Researcher: The target is a four-helix bundle protein from the FCB group: MNKSDFIEVLKQRTKQLAIDVIHMYDKIQKTDATRIIGRQLIRSVTSTAANYRATCIARSQKEFFSKISIVVEEADETLFWLEILKEANFASSETIDPLINETLEILKIMSKARKNAGNN

The starting binder is a nanobody: QLQLVESGGGLVQPGGSLRLSCEASGFTYGDYPMYWYRQAPGKQRELVAFISSGISKIYADSVKGRFTISRDNAKNTVYLQMNSLRPEDTAIYYCVTIDLDSDDDPEYWGKGTPVTVSS

Computed backbone of the complex, before any changes:
């Protein structure tokens, strides 16, 4: 598998995750709590996608490490808000578990990329 | 040991359909992403389709709308449904996964299943 295929797939995955989270949020009941949680969730998941795209055009190793570190933080925050929605019973496991699983896989990948960049 | 075995390839006329299968042994597919690659004679391998362990499905532009990737975790199998086949789809098709739980992200490739689209 070549690196450019892996990168292009990951750009599309992060963007698609953001879209799927937005669609999930549109379907859940709106309360004061879900509106607050939803704003944070949508910010963090869209930031994950946007910052990964920025990482892919980094002009130095230092810039790459800085950008990928943001991606990791935003993906981890996305995971946290998804878990909150699930554990507070605002979304069913059938609705939210696929999003949690995708976020976890993305987080694993991005964490390894940050570690490899930091070892330089 | 993780092994991937593709099946379902063959000879088909243009406009026809085939369903490829990729069966894993030694692991449960539900925890791993899966890629379909193809290699036509004299060409480089190219990504055809992707399915994550989560919700994502991604298609190359050349197959979008004609090919559908799916998984059946109970059978440890990923499928590629290929419709409206064209001569340019002629290739050896490979399934590929990456073990994301290992430190070095090893790649596992199937042996490939040949697909020929010809009248």
């Amino acid at each position: 598998m070549n690196k450019s295929d892996f990168i292009e797939v990951l750009k599309q995955r992060t963007k698609q995750l953001a879209i799927d989270v937005i669609h999930m949020y549109d379907k859940i009941q709106k309360t004061d709590a879900t509106r607050i949680i939803g704003r944070q969730l949508i910010r963090s998941v869209t930031s994950t996608a946007a910052n990964y795209r920025a990482t892919c055009i980094a002009r130095s190793q230092k810039e790459f490490f800085s950008k990928i570190s943001i991606v990791v933080e935003e993906a981890d925050e996305t995971l946290f808000w998804l878990e909150i929605l699930k554990e507070a019973n605002f979304a069913s496991s059938e609705t939210i578990d696929p999003l949690i699983n995708e976020t976890l896989e993305i987080l694993k990948i991005m964490s390894k990329a940050r570690k490899n960049a930091g070892n330089n | 040991q993780l092994q991937l075995v593709e099946s379902g390839g063959g000879l088909v006329q243009p406009g026809g359909s085939l369903r490829l299968s990729c069966e894993a042994s030694g692991f449960t597919y539900g925890d791993y992403p899966m890629y379909w690659y193809r290699q036509a004679p004299g060409k480089q391998r190219e990504l055809v389709a992707f399915i994550s362990s989560g919700i994502s499905k991604i298609y190359a532009d050349s197959v979008k709308g004609r090919f559908t990737i799916s998984r059946d975790n109970a059978k440890n199998t990923v499928y590629l449904q290929m419709n409206s086949l064209r001569p340019e789809d002629t290739a050896i098709y490979y399934c590929v996964t990456i073990d994301l739980d290992s430190d070095d992200d090893p790649e596992y490739w199937g042996k490939g299943t040949p697909v020929t689209v010809s009248s």

How does it sit?

Modeller: Numbering each chain sequentially, binder Y35, Y37, F50 and I58 cover a target patch comprising M1, D5, V9, Q12 and R13. CDR2 serines hydrogen-bond to target E102 and E105, while CDR3 reaches K108, I109 and K112 on the same helical face. These structures and every shift in binding come from computation, not experiment.

Researcher: Binder Y35, in CDR1, rests against target M1 and V9. What does Y35R do?

Modeller: Predicted affinity falls sharply. No reliable pose emerges, so the new contacts are unknown, but a charge probably suits this nonpolar patch poorly.

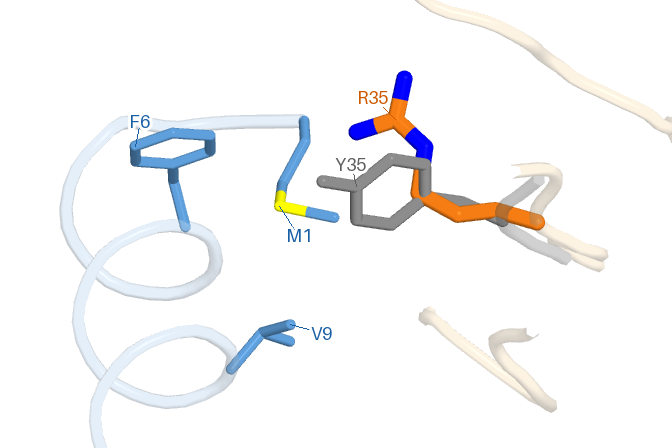
Y35R near target M1, F6 and V9, with the old side chain gray, the new one orange and target residues blue. Only one of the repeated predictions is pictured each time, with dashes for its possible hydrogen bonds; only those that persist from model to model count as bonds in the text.

Researcher: In CDR2, S53 hydrogen-bonds to target E105 through both backbone and side chain. What about S53R?

Modeller: The calculation disfavors it. Arginine lies against E105 but approaches target K108, suggesting charge repulsion.

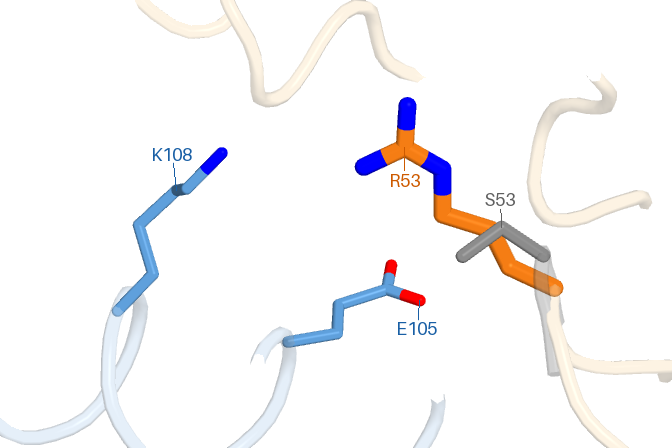
S53R with target E105 and K108.

Researcher: S102, in CDR3, has a backbone hydrogen bond to target K112. And S102E?

Modeller: Predicted affinity is essentially unchanged, so serine stays. The bond persists, presumably because it needs no particular side chain.

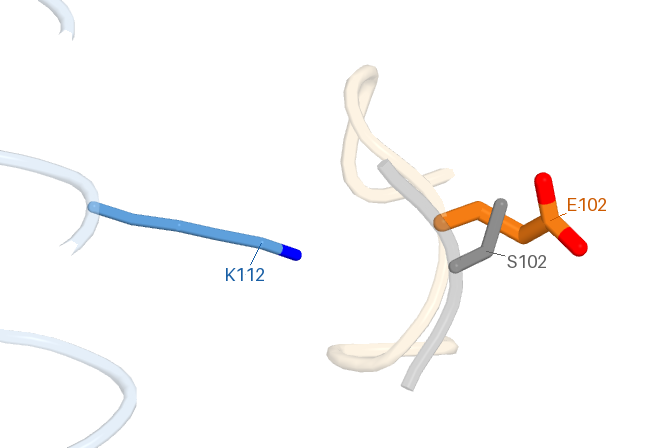
S102E with target K112.

Researcher: Nearby, binder D105 touches target K112 and forms a salt bridge with it. How does D105A fare?

Modeller: The modelled interface improves, making this the running best. Alanine gives up the bridge but still touches K112. Binder D103 gains a salt bridge to target K115, and binder S56 and L100 meet target R13 and K108, respectively. Those gains may outweigh the loss.

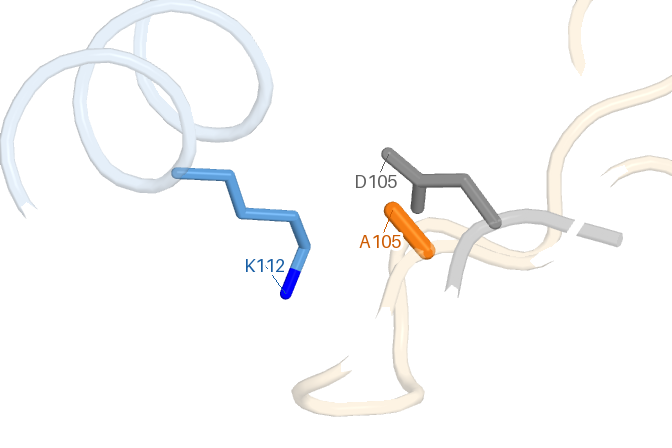
D105A with target K112.

Researcher: The next step is I58F, where the CDR2 isoleucine contacts target V9 and Q12.

Modeller: That is predicted to weaken binding. The ring keeps V9 but loses Q12. Despite gains elsewhere, binder Y37 and E107 lose their hydrogen bonds to the target, so the extra bulk may shift the nanobody.

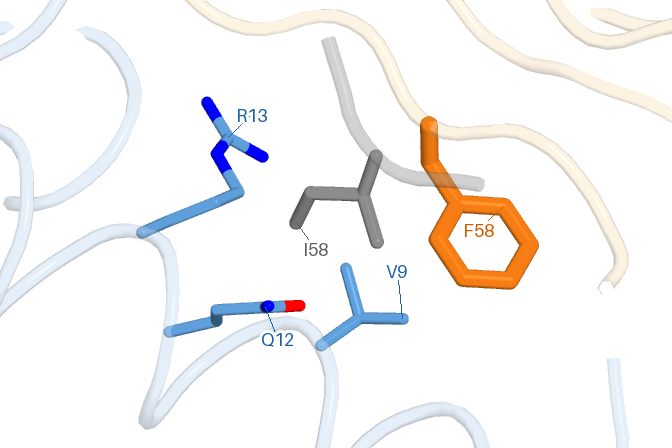
I58F with target V9, Q12 and R13.

Researcher: P33, in CDR1, sits against target E105. What happens with P33M?

Modeller: Predicted affinity rises, and the mutation joins D105A in the running best. Methionine keeps E105 and also reaches target I109, probably adding hydrophobic packing.

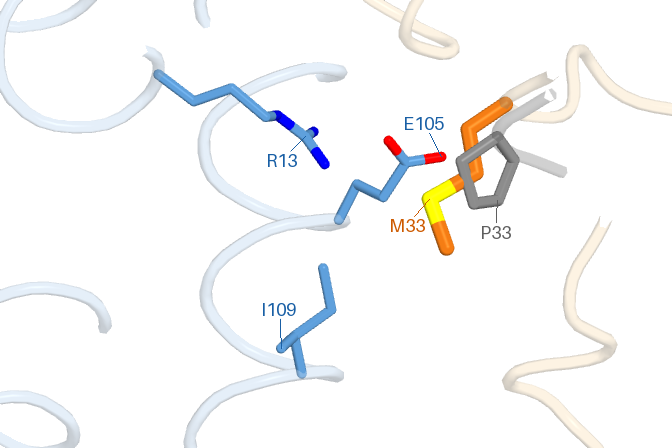
P33M with target R13, E105 and I109.

Researcher: L100, in CDR3, lies across target E105, K108 and I109. What about L100Y?

Modeller: It is expected to hurt. Tyrosine touches I109 and K112, leaving E105 and K108, and binder S102 loses its backbone bond to K112. The ring may fit this space less well than leucine.

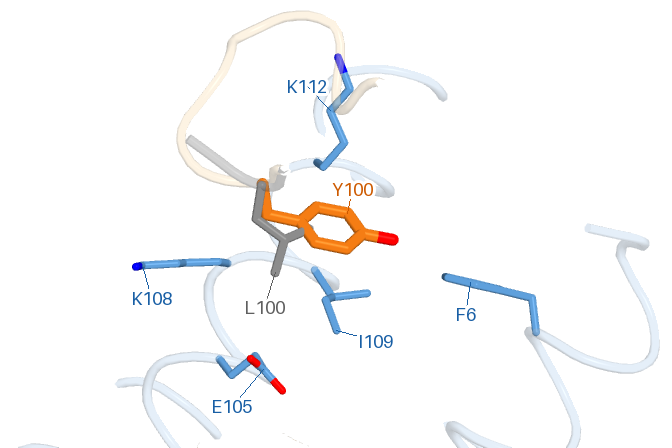
L100Y with target F6, E105, K108, I109 and K112.

Researcher: Binder M33 now touches target E105 and I109. How does M33H compare?

Modeller: The modelled interface deteriorates markedly. Histidine hydrogen-bonds to E105 but loses I109, while binder I55 loses its contact with target L17 and its backbone bond to E102. A polar bond seems a poor substitute for methionine's nonpolar reach.

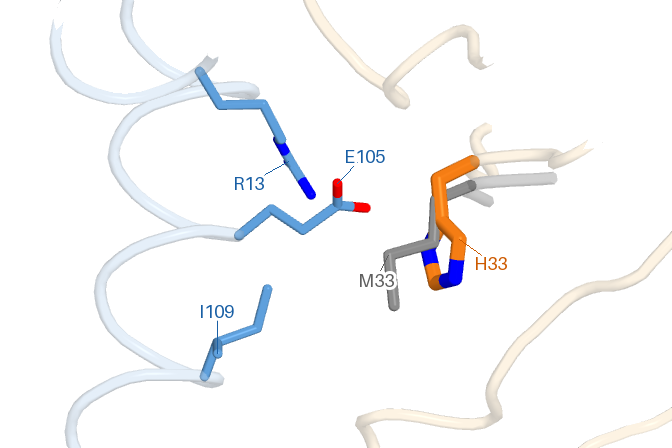
M33H with target R13, E105 and I109.

Researcher: Back at binder S53, with its hydrogen bonds to target E105, what does S53D do?

Modeller: Predicted affinity falls. Only the backbone bond remains, and aspartate puts a negative charge beside E105, which likely repels it.

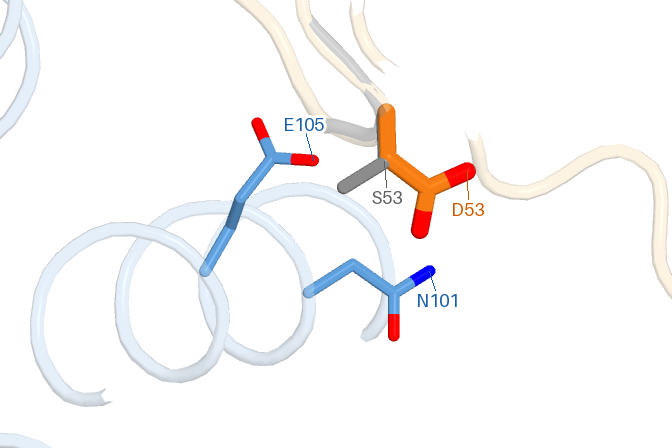
S53D with target N101 and E105.

Researcher: And L100R, replacing the leucine against target E105, K108 and I109?

Modeller: It is strongly disfavored by the calculation. Arginine makes a salt bridge to E105 and a backbone bond to K112, but stops packing against K108 and I109. Binder M33 and I55 also lose contacts. Nonpolar fit appears to matter more here than charge pairing.

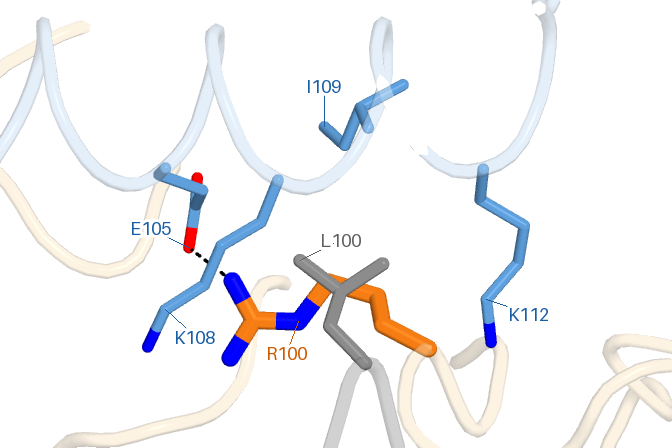
L100R with target E105, K108, I109 and K112.

Researcher: Y29, in CDR1, has no lasting contact with the target. What comes of Y29N?

Modeller: It is predicted to strengthen binding and enters the running best. Asparagine makes no stable contact either, but binder D31 gains a salt bridge to target K108. The effect may be indirect, through the loop's shape.

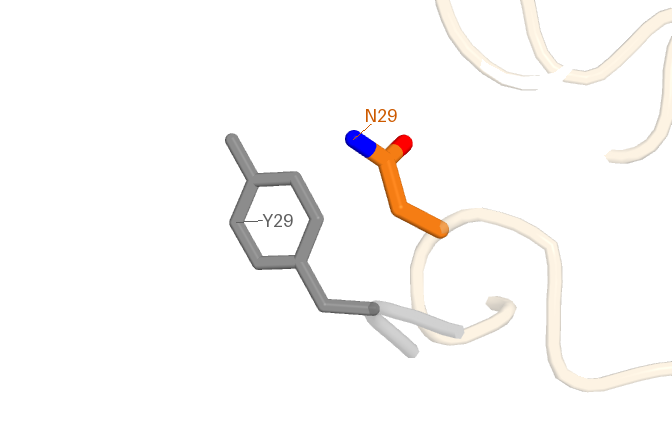
Y29N, with no target residue close enough to be drawn.

Researcher: On this background, what does S53R do in place of the serine bonded to target E105?

Modeller: Predicted affinity drops steeply. Arginine keeps the backbone bond and hydrogen-bonds to target N101, but the bridge from binder D31 disappears, as does binder I55's backbone bond to target E102. A long, charged side chain probably disturbs its neighbors.

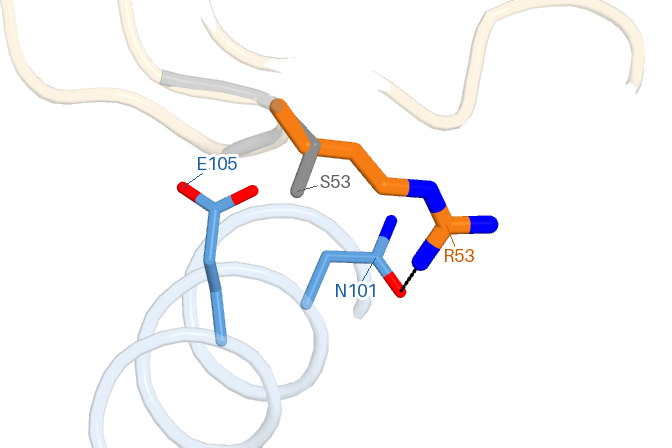
S53R with target N101 and E105.

Researcher: F50, in CDR2, covers target V9 and R13. What about F50I?

Modeller: The modelled interface deteriorates. Isoleucine touches target M1 and V9, leaving R13 to binder I58, while binder D31, M33 and Y37 lose contacts. The broad ring may help seat the whole nanobody.

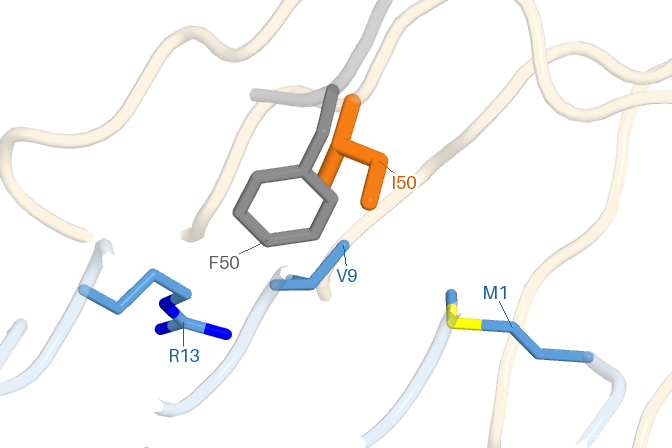
F50I with target M1, V9 and R13.

Researcher: D103, in CDR3, now only grazes target K112 and K115. And D103E?

Modeller: The calculation shows no clear preference, so aspartate stays. Glutamate forms a salt bridge with K115, and the contacts don't explain why that brings no gain.

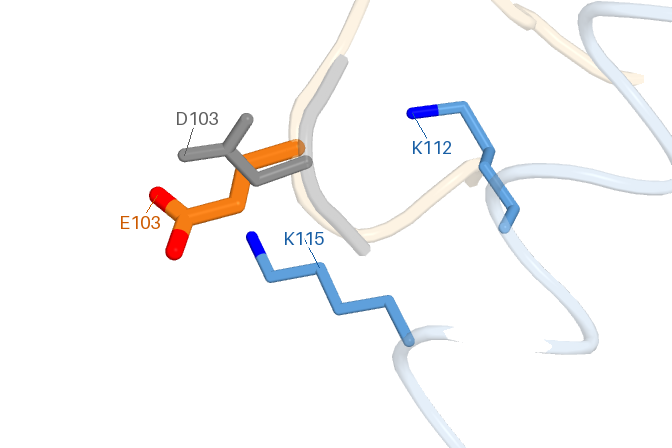
D103E with target K112 and K115.

Researcher: E107, also in CDR3, touches target M1 and hydrogen-bonds to its backbone. How does E107Y fare?

Modeller: Binding is predicted to weaken. Tyrosine still touches M1 but loses the bond, and binder I98 and L100 lose contact with target M1 and K108, respectively. Glutamate likely anchors the target's amino terminus.

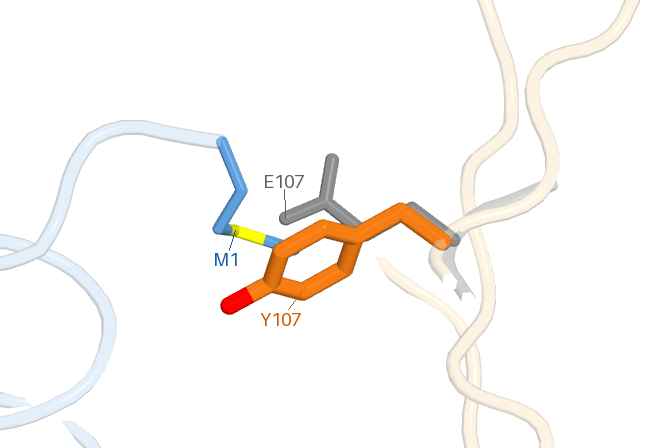
E107Y with target M1.

Researcher: What about S53H, at the serine that hydrogen-bonds to target E105?

Modeller: Predicted affinity holds about level, and serine is retained. Histidine keeps the backbone bond and rests against target N101. Binder I55 gains target Q16, while binder D31 nears the like-charged E105. The serine hydroxyl thus seems replaceable, suggesting that charge was part of the trouble with arginine and aspartate.

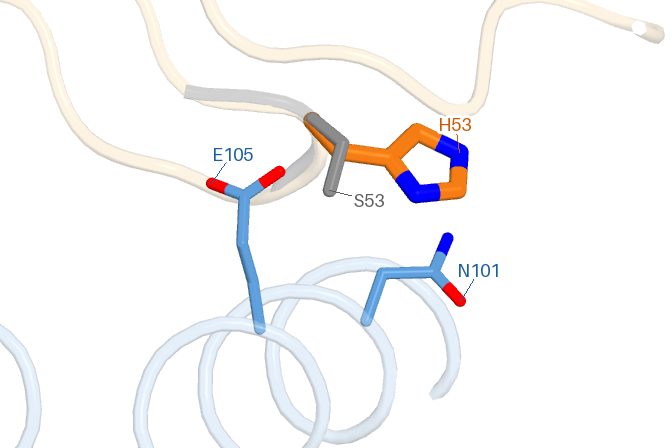
S53H with target N101 and E105.

Researcher: Which variant ranks highest overall?

Modeller: The one carrying Y29N, P33M and D105A, which the calculation strongly favors over the start: QLQLVESGGGLVQPGGSLRLSCEASGFTNGDYMMYWYRQAPGKQRELVAFISSGISKIYADSVKGRFTISRDNAKNTVYLQMNSLRPEDTAIYYCVTIDLDSDDAPEYWGKGTPVTVSS

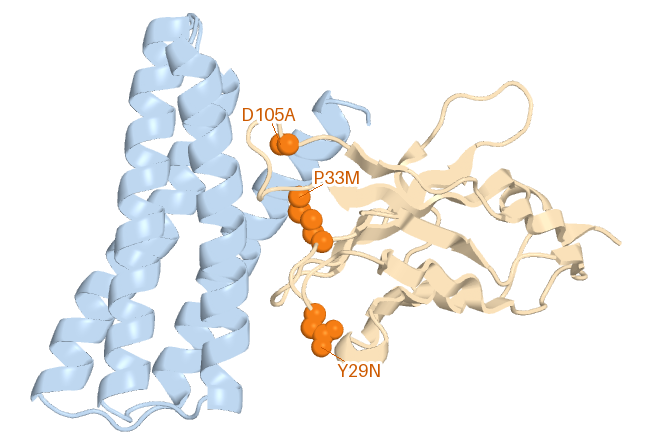
The final complex, with the target pale blue, the binder pale orange and side chains that differ from the start as orange spheres.

Researcher: So what does this target want from a binder?

Modeller: The predictions favor well-fitted packing on two patches. Around target M1, V9, Q12 and R13, they prefer aromatic residues at binder positions 35 and 50, with isoleucine at 58. Around target I109, they prefer aliphatic side chains, with methionine at binder position 33 and leucine at 100.

Polar contacts frame that packing. Binder S52 and S56 bond to target E102, an uncharged residue at 53 to target E105, and binder E107 to the backbone of target M1. Binder D31 and D101 pair with target K108. Alanine is favored over aspartate at binder position 105, and asparagine over tyrosine at 29, while 102 and 103 tolerate glutamate.

On the binder, the predictions argue against arginine at 35 or 100, either charge at 53, histidine at 33, isoleucine at 50, and the aromatic replacements at 58, 100 and 107. A new salt bridge or hydrogen bond is not expected to help if it costs the packing around it.